# Reshaping a nanobody's interface with a MIP18 family-like protein

The starting design was a 122-residue nanobody (VHH), modelled against helices and loops of a MIP18 family-like domain-containing protein from the Patescibacteria group. All structures and effects on binding here were computed from a model's assessment of the interface, not measured.

Target sequence: MMTKQQVWDKLRKVIDPELKINIVDLGLVYKVTVGKKIHILMTLTSPGCPLAGMFEALVKHALKQLPRIDVDRDVQIELTFDPPWTSDMMSEAAKAELGF

Starting design: QVQLVESGGGLVQAGGSLRLSCAASGRTFSSLNMGWFRQAPGKERDIVAAIIYGVDFTYYADSVKGRFTISRDNAKNTVYLQMNSLKPEDTAVYYCNAFQYSIAPLGSFSSWGQGTQVTVSS

Backbone model:
């Protein structure tokens, strides 16, 4: 079983291919809980996006490219918009890179 | 900008197959993220399948996995949705659209077309 810190470290290696910034620095990961499975609470930048159903698959696809994780067995991803994402949730480096 | 026209819908019995087409005009779309979406009466428009440019990723909604296949023919500027083992719950208007890809989607969709009706009888 991975530790909470190891999960956060793996998530920091998941890079948005268009923005070239990792999903943690983008402020998309709200919470990581490690128990029987790894539970990852995440969000999107817009709650009305027709792509919301694709969200879990996108993140799991990116995580599968990292060694020594079986994302289908070990990872549960939950999408929430409470609280709604805002640009203030990005790291200062990410905000500067994107012009926020 | 790209103009998208959906076609290939129709009436089909449960267990049957249809192939939907999404023809692009105005410019080549080989570098665009493309998705198929559907909207049943009284429901919101939901993504069904997508091909994402720049990464090796094809998405299917859980309700269609193993039954539907999205594909792209760049020579024809066309994206297809092969729908097999159709069920009455697949009845909807089907739309295609191009979108910017991002895990944090900061972009927007193109204009939605008219769609193509798929009706699956029991």
């Amino acid at each position: 079983m991975m530790t909470k810190q190891q999960v956060w470290d793996k998530l920091r290696k998941v890079i948005d291919p268009e923005l070239k910034i990792n999903i943690v620095d983008l402020g998309l990961v709200y919470k990581v809980t490690v128990g029987k499975k790894i539970h990852i609470l995440m969000t999107l930048t817009s709650p009305g996006c027709p792509l919301a159903g694709m969200f879990e698959a996108l993140v799991k696809h990116a995580l599968k490219q990292l060694p020594r994780i079986d994302v289908d067995r070990d990872v549960q991803i939950e999408l929430t918009f409470d609280p709604p994402w805002t640009s203030d949730m990005m790291s200062e480096a990410a905000k500067a890179e994107l012009g926020f | 900008q790209v103009q998208l026209v959906e076609s290939g819908g129709g009436l089909v019995q449960a267990g049957g197959s249809l192939r939907l087409s999404c023809a692009a005009s105005g410019r080549t779309f080989s570098s665009l993220n493309m998705g198929w979406f559907r909207q049943a009466p009284g429901k919101e428009r939901d993504i069904v399948a997508a091909i994402i440019y720049g990464v090796d990723f094809t998405y299917y909604a859980d309700s269609v996995k193993g039954r539907f296949t999205i594909s792209r023919d760049n020579a024809k500027n066309t994206v297809y949705l092969q729908m097999n083992s159709l069920k009455p719950e697949d009845t909807a208007v089907y739309y295609c659209n191009a979108f910017q890809y991002s895990i944090a989607p900061l972009g927007s969709f193109s204009s939605w077309g008219q769609g193509t009706q798929v009706t699956v009888s029991s």

Numbering runs sequentially along each chain rather than by an antibody scheme, and residues belong to the nanobody unless marked as the target's.

CDR2 lay along a target helix, where Ile52, Phe57 and Tyr59 together covered target Gly53, Met54, Ala57, Leu58 and His61. In CDR3, Ser102 and the backbone of Ile103 hydrogen-bonded to target Asp16, while the Ile103 side chain met target Ile23 and Leu28. Phe99, Phe109 and the framework residues Phe37 and Ile47 gathered around target Pro50, Leu51 and Met54. Each design was built on the template, meaning the best design so far.

## The helix face and the rim at target Glu18

Phe57Met/Phe109Leu left predicted binding about unchanged. Methionine reached the same target residues as the ring had, Ala57, Leu58 and His61, suggesting that a flexible hydrophobic chain could serve there. The smaller Leu109 kept target Pro50 but lost target Leu51. Neither substitution was retained.

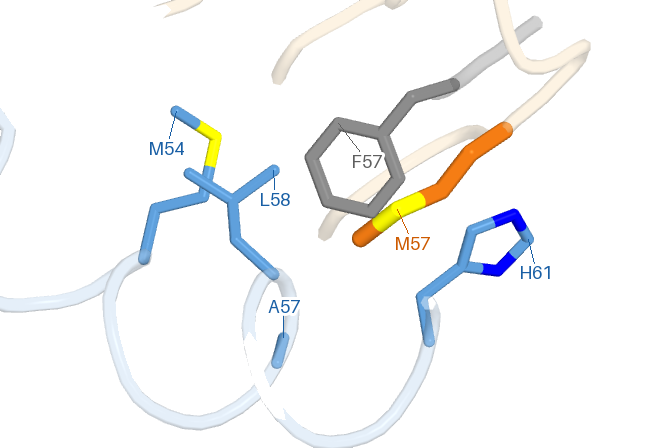
Phe57Met beside target Met54, Ala57, Leu58 and His61, with the old side chain gray, the new one orange and target residues blue. In every panel, a dashed line is a polar contact in that particular model; the description keeps to bonds found in a majority of the models.

With Tyr59Leu, predicted binding was weaker. Tyrosine had lain across target Gly53, Met54 and Ala57, and the new design could not be placed reliably. Glycine and alanine leave a flat patch on a helix, which probably suited the tyrosine ring better than a branched chain. Tyr59 stayed.

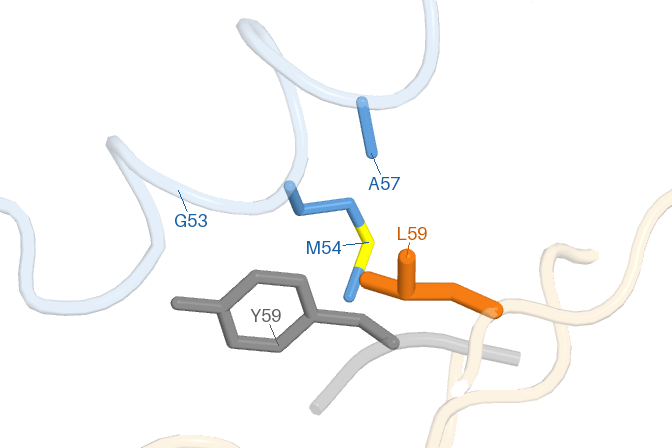
Tyr59Leu with target Gly53, Met54 and Ala57.

Gln100Arg/Pro105Met scored above the starting design and became the template. Gln100 had made no lasting contact, whereas the positively charged arginine formed a salt bridge with target Glu18. Pro105 had only grazed target Thr45, but methionine reached target Leu19. Backbone hydrogen bonds also appeared from Ala104 to target Thr45 and from Ile47 to target Pro50, while CDR2 gave up some contact. Either substitution could have supplied the gain.

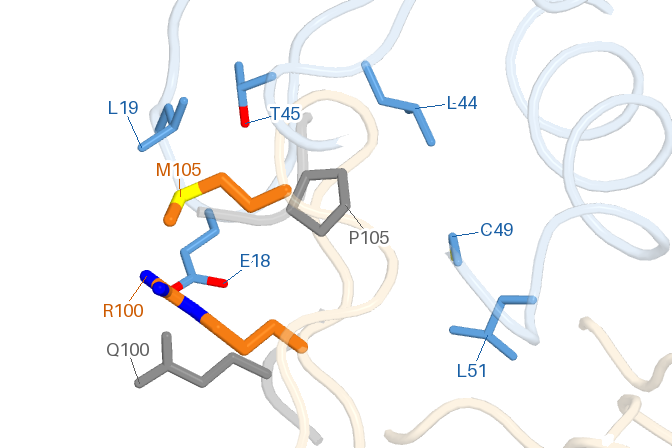
Gln100Arg/Pro105Met near target Glu18, Leu19 and Thr45.

## The CDR3 tip and its CDR2 partners

Phe57Leu/Ile103Val scored about level with the template and was not adopted. Leu57 held only target His61 of the ring's former partners. Val103 kept the backbone bond to target Asp16 and contact with target Ile23, but lost target Pro17, and the Arg100 salt bridge also disappeared. The contacts did not explain why these losses cost so little.

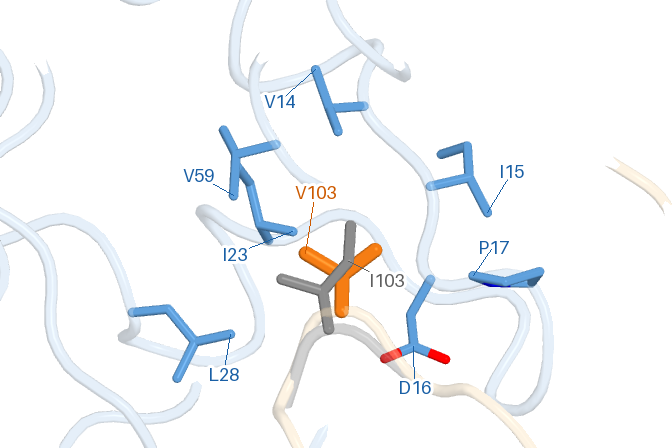
Ile103Val among target Asp16, Pro17, Ile23 and Leu28.

Computed binding went down sharply with Tyr59Leu/Arg100Lys/Ala104Gln, which was discarded. In the template, Tyr59 hydrogen-bonded to the backbone of target Gly53, Arg100 paired with target Glu18, and the Ala104 backbone bonded to target Asp16 and Thr45. No dependable arrangement emerged afterwards. Tyr59Leu had already been unfavorable alone, and glutamine may have crowded the close approach at 104, but their shares could not be separated from lysine's.

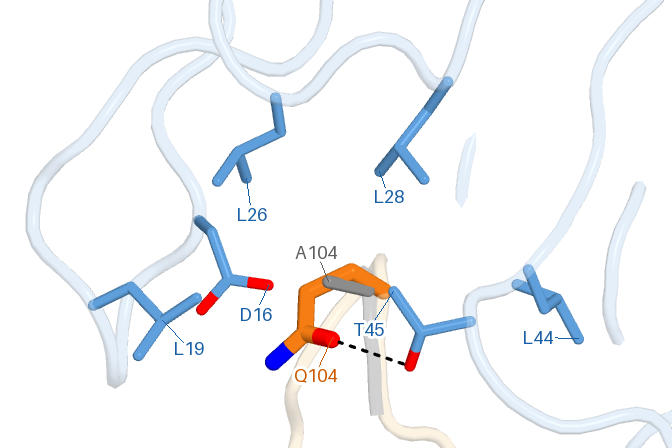
Ala104Gln with target Asp16, Leu19, Leu26 and Thr45.

Ala50Ile/Phe57Ile/Ala104Gly scored far below the template and was also dropped. Ala50 had brushed target Met54, Phe57 had covered the helix, and Ala104 had anchored the loop through its backbone. The new complex was too uncertain to read. Glycine may have loosened the loop, or a β-branched isoleucine may have fitted poorly against the helix.

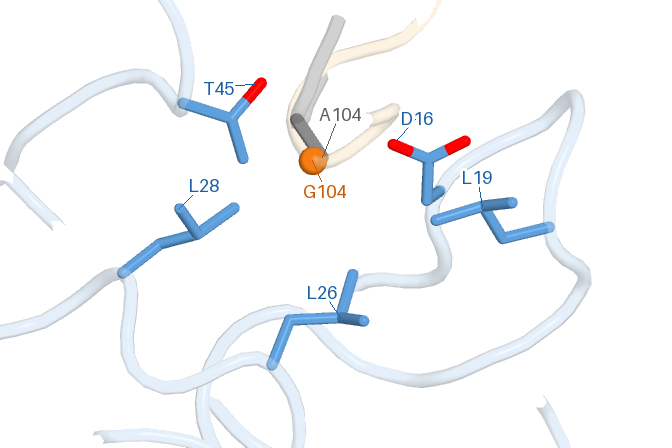
Ala104Gly beside target Asp16, Leu19, Leu28 and Thr45.

## Around target Met54

Ala50Val improved predicted binding and was carried forward. Where alanine had scarcely reached target Met54, valine rested against it, so the added methyl groups plausibly filled a small hydrophobic gap. Nearby, Trp112 gained contact with target Pro50, while Ile47 lost its backbone bond to that residue, Phe99 left target Met54 and Phe109 left target Leu51.

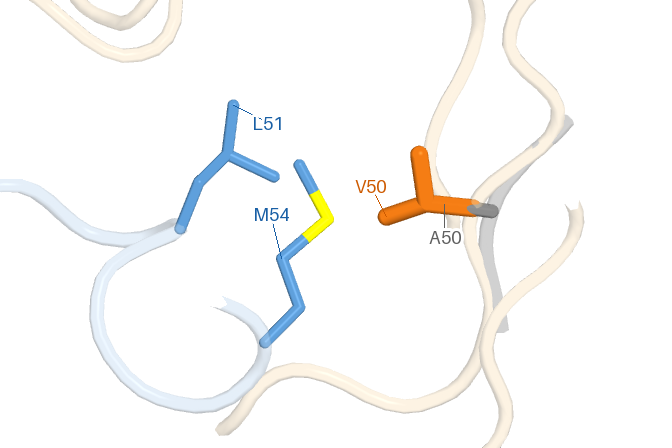
Ala50Val next to target Leu51 and Met54.

The predicted effect of Phe57Val/Tyr59Trp/Phe99Ile was strongly negative, and the template stood. Phe57 and Tyr59 had lined the helix, with Phe99 against target Leu51, and the model found no convincing placement once they were replaced. Valine and isoleucine offer less reach than phenylalanine, while tryptophan is bulkier than tyrosine and lacks its hydroxyl. Any of these differences could have mattered.

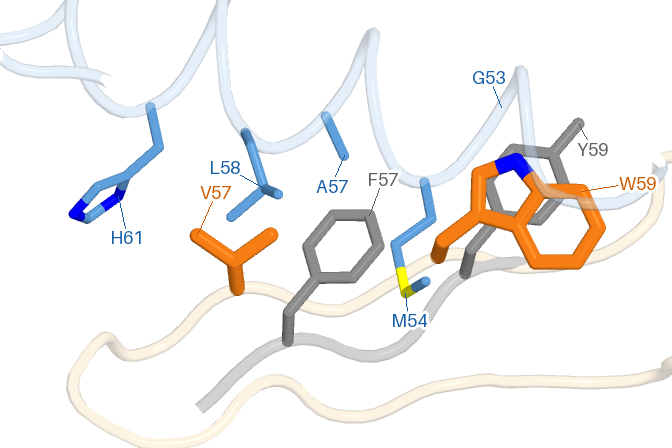
Phe57Val/Tyr59Trp along target Gly53, Met54, Ala57, Leu58 and His61.

## CDR3 between the target's loops and helices

Predicted binding was much stronger with Ile103Trp/Ala104Val, which became the template. Ile103 had touched target Asp16, Pro17 and Ile23. Tryptophan preserved the backbone bond to target Asp16 and extended into a pocket lined by target Val14, Ile23, Leu28, Met42, Leu44, Phe55, Leu58 and Val59. Val104 kept a backbone bond to target Thr45 and traded alanine's contact with target Leu28 for target Leu19 and Leu26. Tyr101 also gained target Met54 and Phe55, though some framework contacts fell away. Burying so much nonpolar surface likely drove the gain, but this design could not divide the credit between the substitutions.

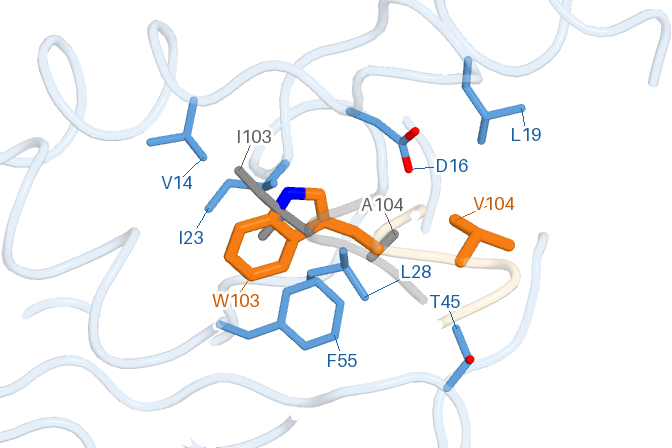
Ile103Trp/Ala104Val among target Val14, Asp16, Leu19, Ile23, Leu28, Thr45 and Phe55.

Val55Thr/Phe99Trp greatly reduced predicted binding and was rejected. Val55 had had no stable partner, and threonine only skimmed target His61. Phe99 had regained target Met54 in this template, whereas tryptophan met target Leu51 instead. Tyr101 lost target Met54 and Phe55, and Tyr59 lost target Gly53, even as framework contacts returned. The larger ring may have displaced its neighbors from the helix.

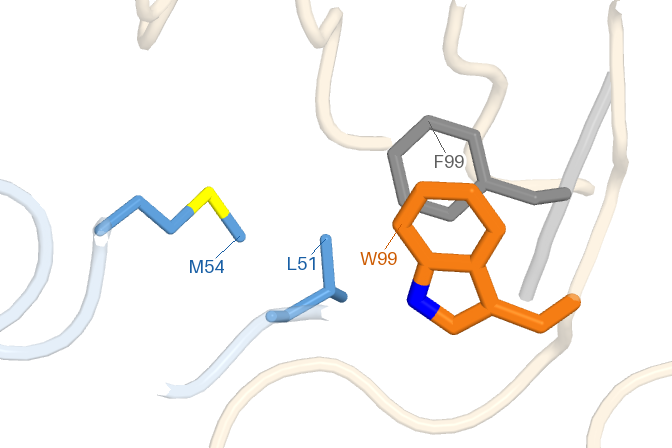
Phe99Trp with target Leu51 and Met54.

Ser31Thr/Trp103Phe scored below the template and was set aside. Position 31 made no persistent contact in either form. Phe103 still entered the pocket but no longer reached target Met42, Leu44, Leu58 or Val59. The Arg100 salt bridge went too, as did the contacts of Leu106 with target Cys49 and Phe55. An incompletely filled pocket was the likelier cause.

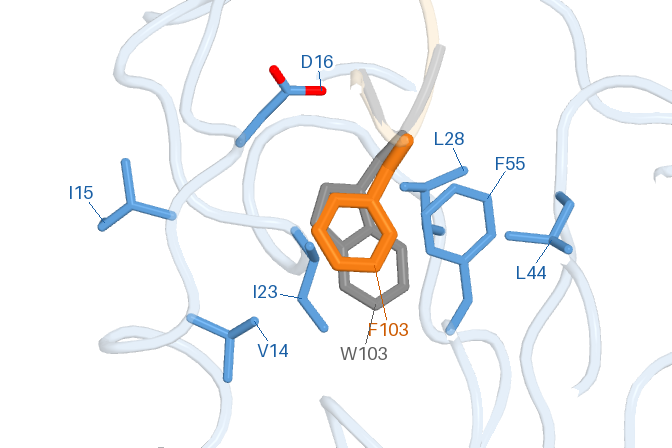
Trp103Phe amid target Val14, Ile23, Leu28, Leu44 and Phe55.

With Trp103Ala alone, computed binding went down steeply, so tryptophan remained. Alanine made backbone bonds to target Asp16 and Thr45, but of the pocket's lining it touched only target Phe55. This design isolated the value of the tryptophan side chain: backbone hydrogen bonds apparently could not make up for an empty hydrophobic cavity.

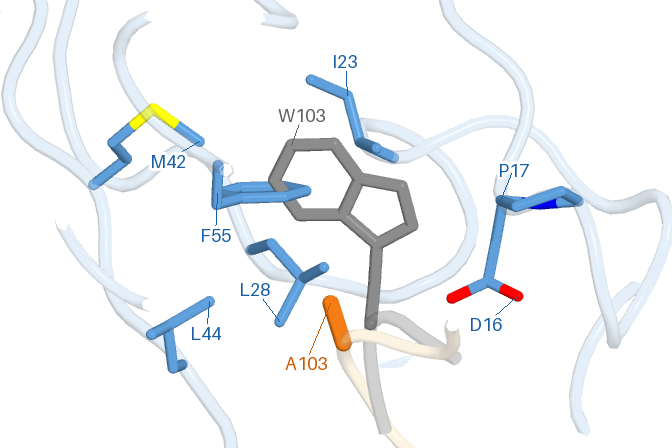
Trp103Ala with target Asp16, Ile23, Leu28, Met42, Leu44 and Phe55.

## Along CDR3 toward target Leu51

Gly107Ile had an essentially neutral predicted effect and was not kept. Isoleucine turned glycine's glancing approach to target Leu51 into packing, but Phe109 lost its hold on the same residue. One hydrophobic contact seems simply to have replaced another.

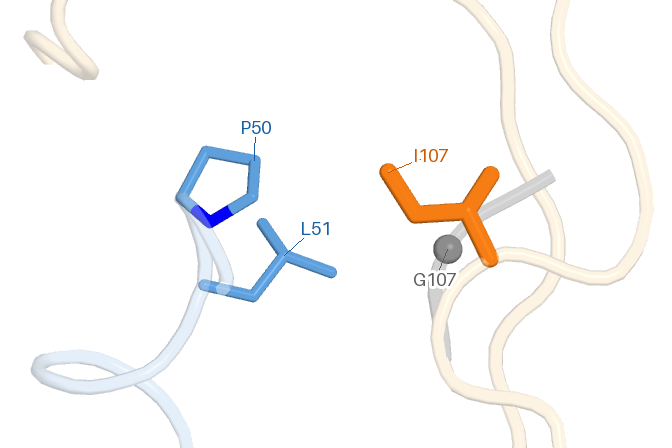
Gly107Ile beside target Pro50 and Leu51.

For Tyr101Met/Leu106Gly, predicted binding was far weaker, leaving the template in place. Met101 retained target Pro17, Met54 and Phe55 but lost tyrosine's contact with target Leu58. Leu106 had rested on target Cys49 and Phe55, and glycine made no lasting contact. Lost packing around target Phe55 and a more flexible loop were both plausible causes, though neither substitution was tested alone.

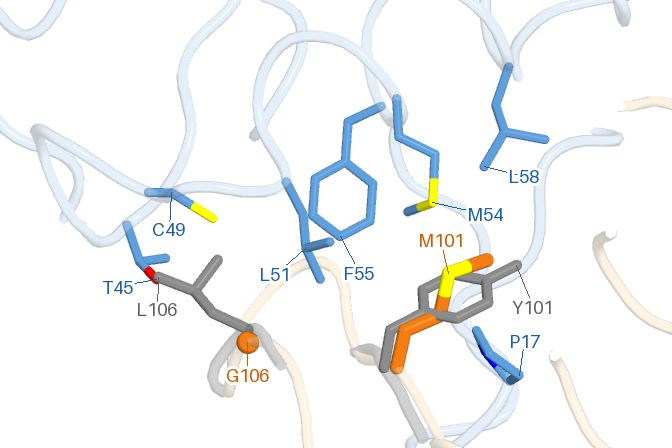
Tyr101Met/Leu106Gly near target Pro17, Cys49, Met54, Phe55 and Leu58.

Phe57Leu/Trp103Tyr/Val104Thr reduced predicted binding and was not taken further. Leu57 and Thr104 kept their predecessors' contacts. Tyr103, like phenylalanine before it, fell short of target Met42, Leu44, Leu58 and Val59. That again pointed to a single ring being too small, although bringing hydroxyls into nonpolar surroundings at 103 and 104 may also have carried a cost.

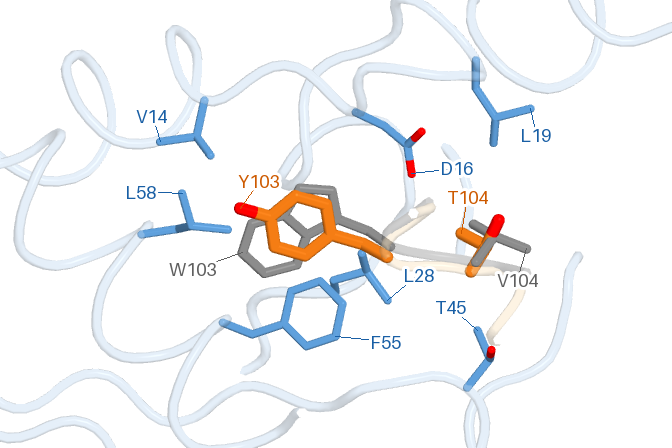
Trp103Tyr/Val104Thr among target Val14, Asp16, Leu19, Leu28, Thr45 and Phe55.

Computed binding went up with Val55Ile/Gly107Ile/Ser108Thr, and all three were retained. Ile107 again took over target Leu51 from Phe109. Positions 55 and 108 had lacked steady partners, and now Ile55 lightly touched target Leu58 and Thr108 grazed target Glu18. Since Gly107Ile alone had been neutral, the gain presumably needed at least one of the others, but such faint contacts did not explain it well.

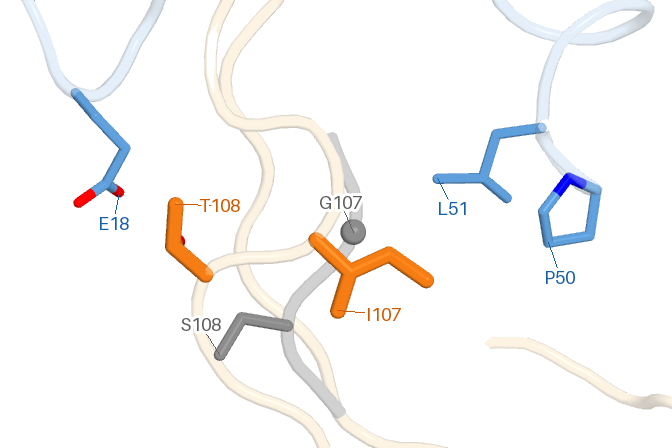
Gly107Ile/Ser108Thr with target Glu18, Pro50 and Leu51.

## The whole interface

That last design was the best overall, scoring far above the start with a confidently modelled interface. It carried Ala50Val/Val55Ile/Gln100Arg/Ile103Trp/Ala104Val/Pro105Met/Gly107Ile/Ser108Thr.

Final design: QVQLVESGGGLVQAGGSLRLSCAASGRTFSSLNMGWFRQAPGKERDIVAVIIYGIDFTYYADSVKGRFTISRDNAKNTVYLQMNSLKPEDTAVYYCNAFRYSWVMLITFSSWGQGTQVTVSS

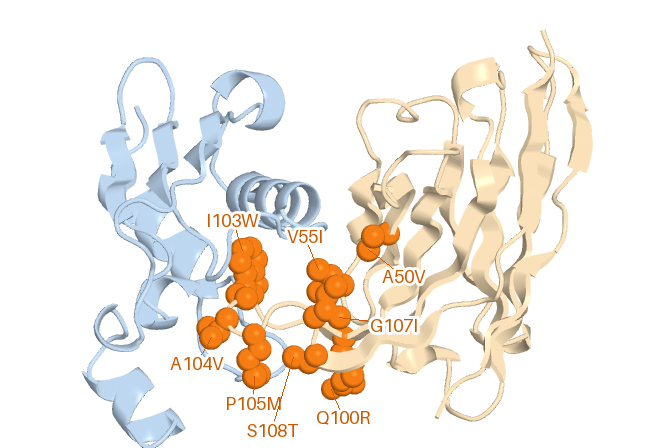
The whole final complex, with the target pale blue, the nanobody pale orange and side chains that differ from the start as orange spheres.

Above all, the predictions favored tryptophan at 103, filling the target's hydrophobic pocket while the loop hydrogen-bonded to target Asp16 and Thr45. Around it they favored a compact nonpolar valine at 104, Tyr101 and Leu106 against target Phe55, and the combination of Arg100 facing target Glu18 with Met105 on target Leu19. Along the helix, they favored Tyr59 over the flat patch, with Val50 and Phe99 on target Met54. Position 57 appeared to tolerate methionine or leucine in place of phenylalanine, and Ile55, Ile107 and Thr108 helped as a set.

The clearest things to avoid were shrinking Trp103 and putting leucine at 59. Designs with glycine at 104 or 106, glutamine at 104, a β-branched residue at 57 or a replacement for Phe99 also scored poorly, but those substitutions always came with others, so they remained cautions rather than rules.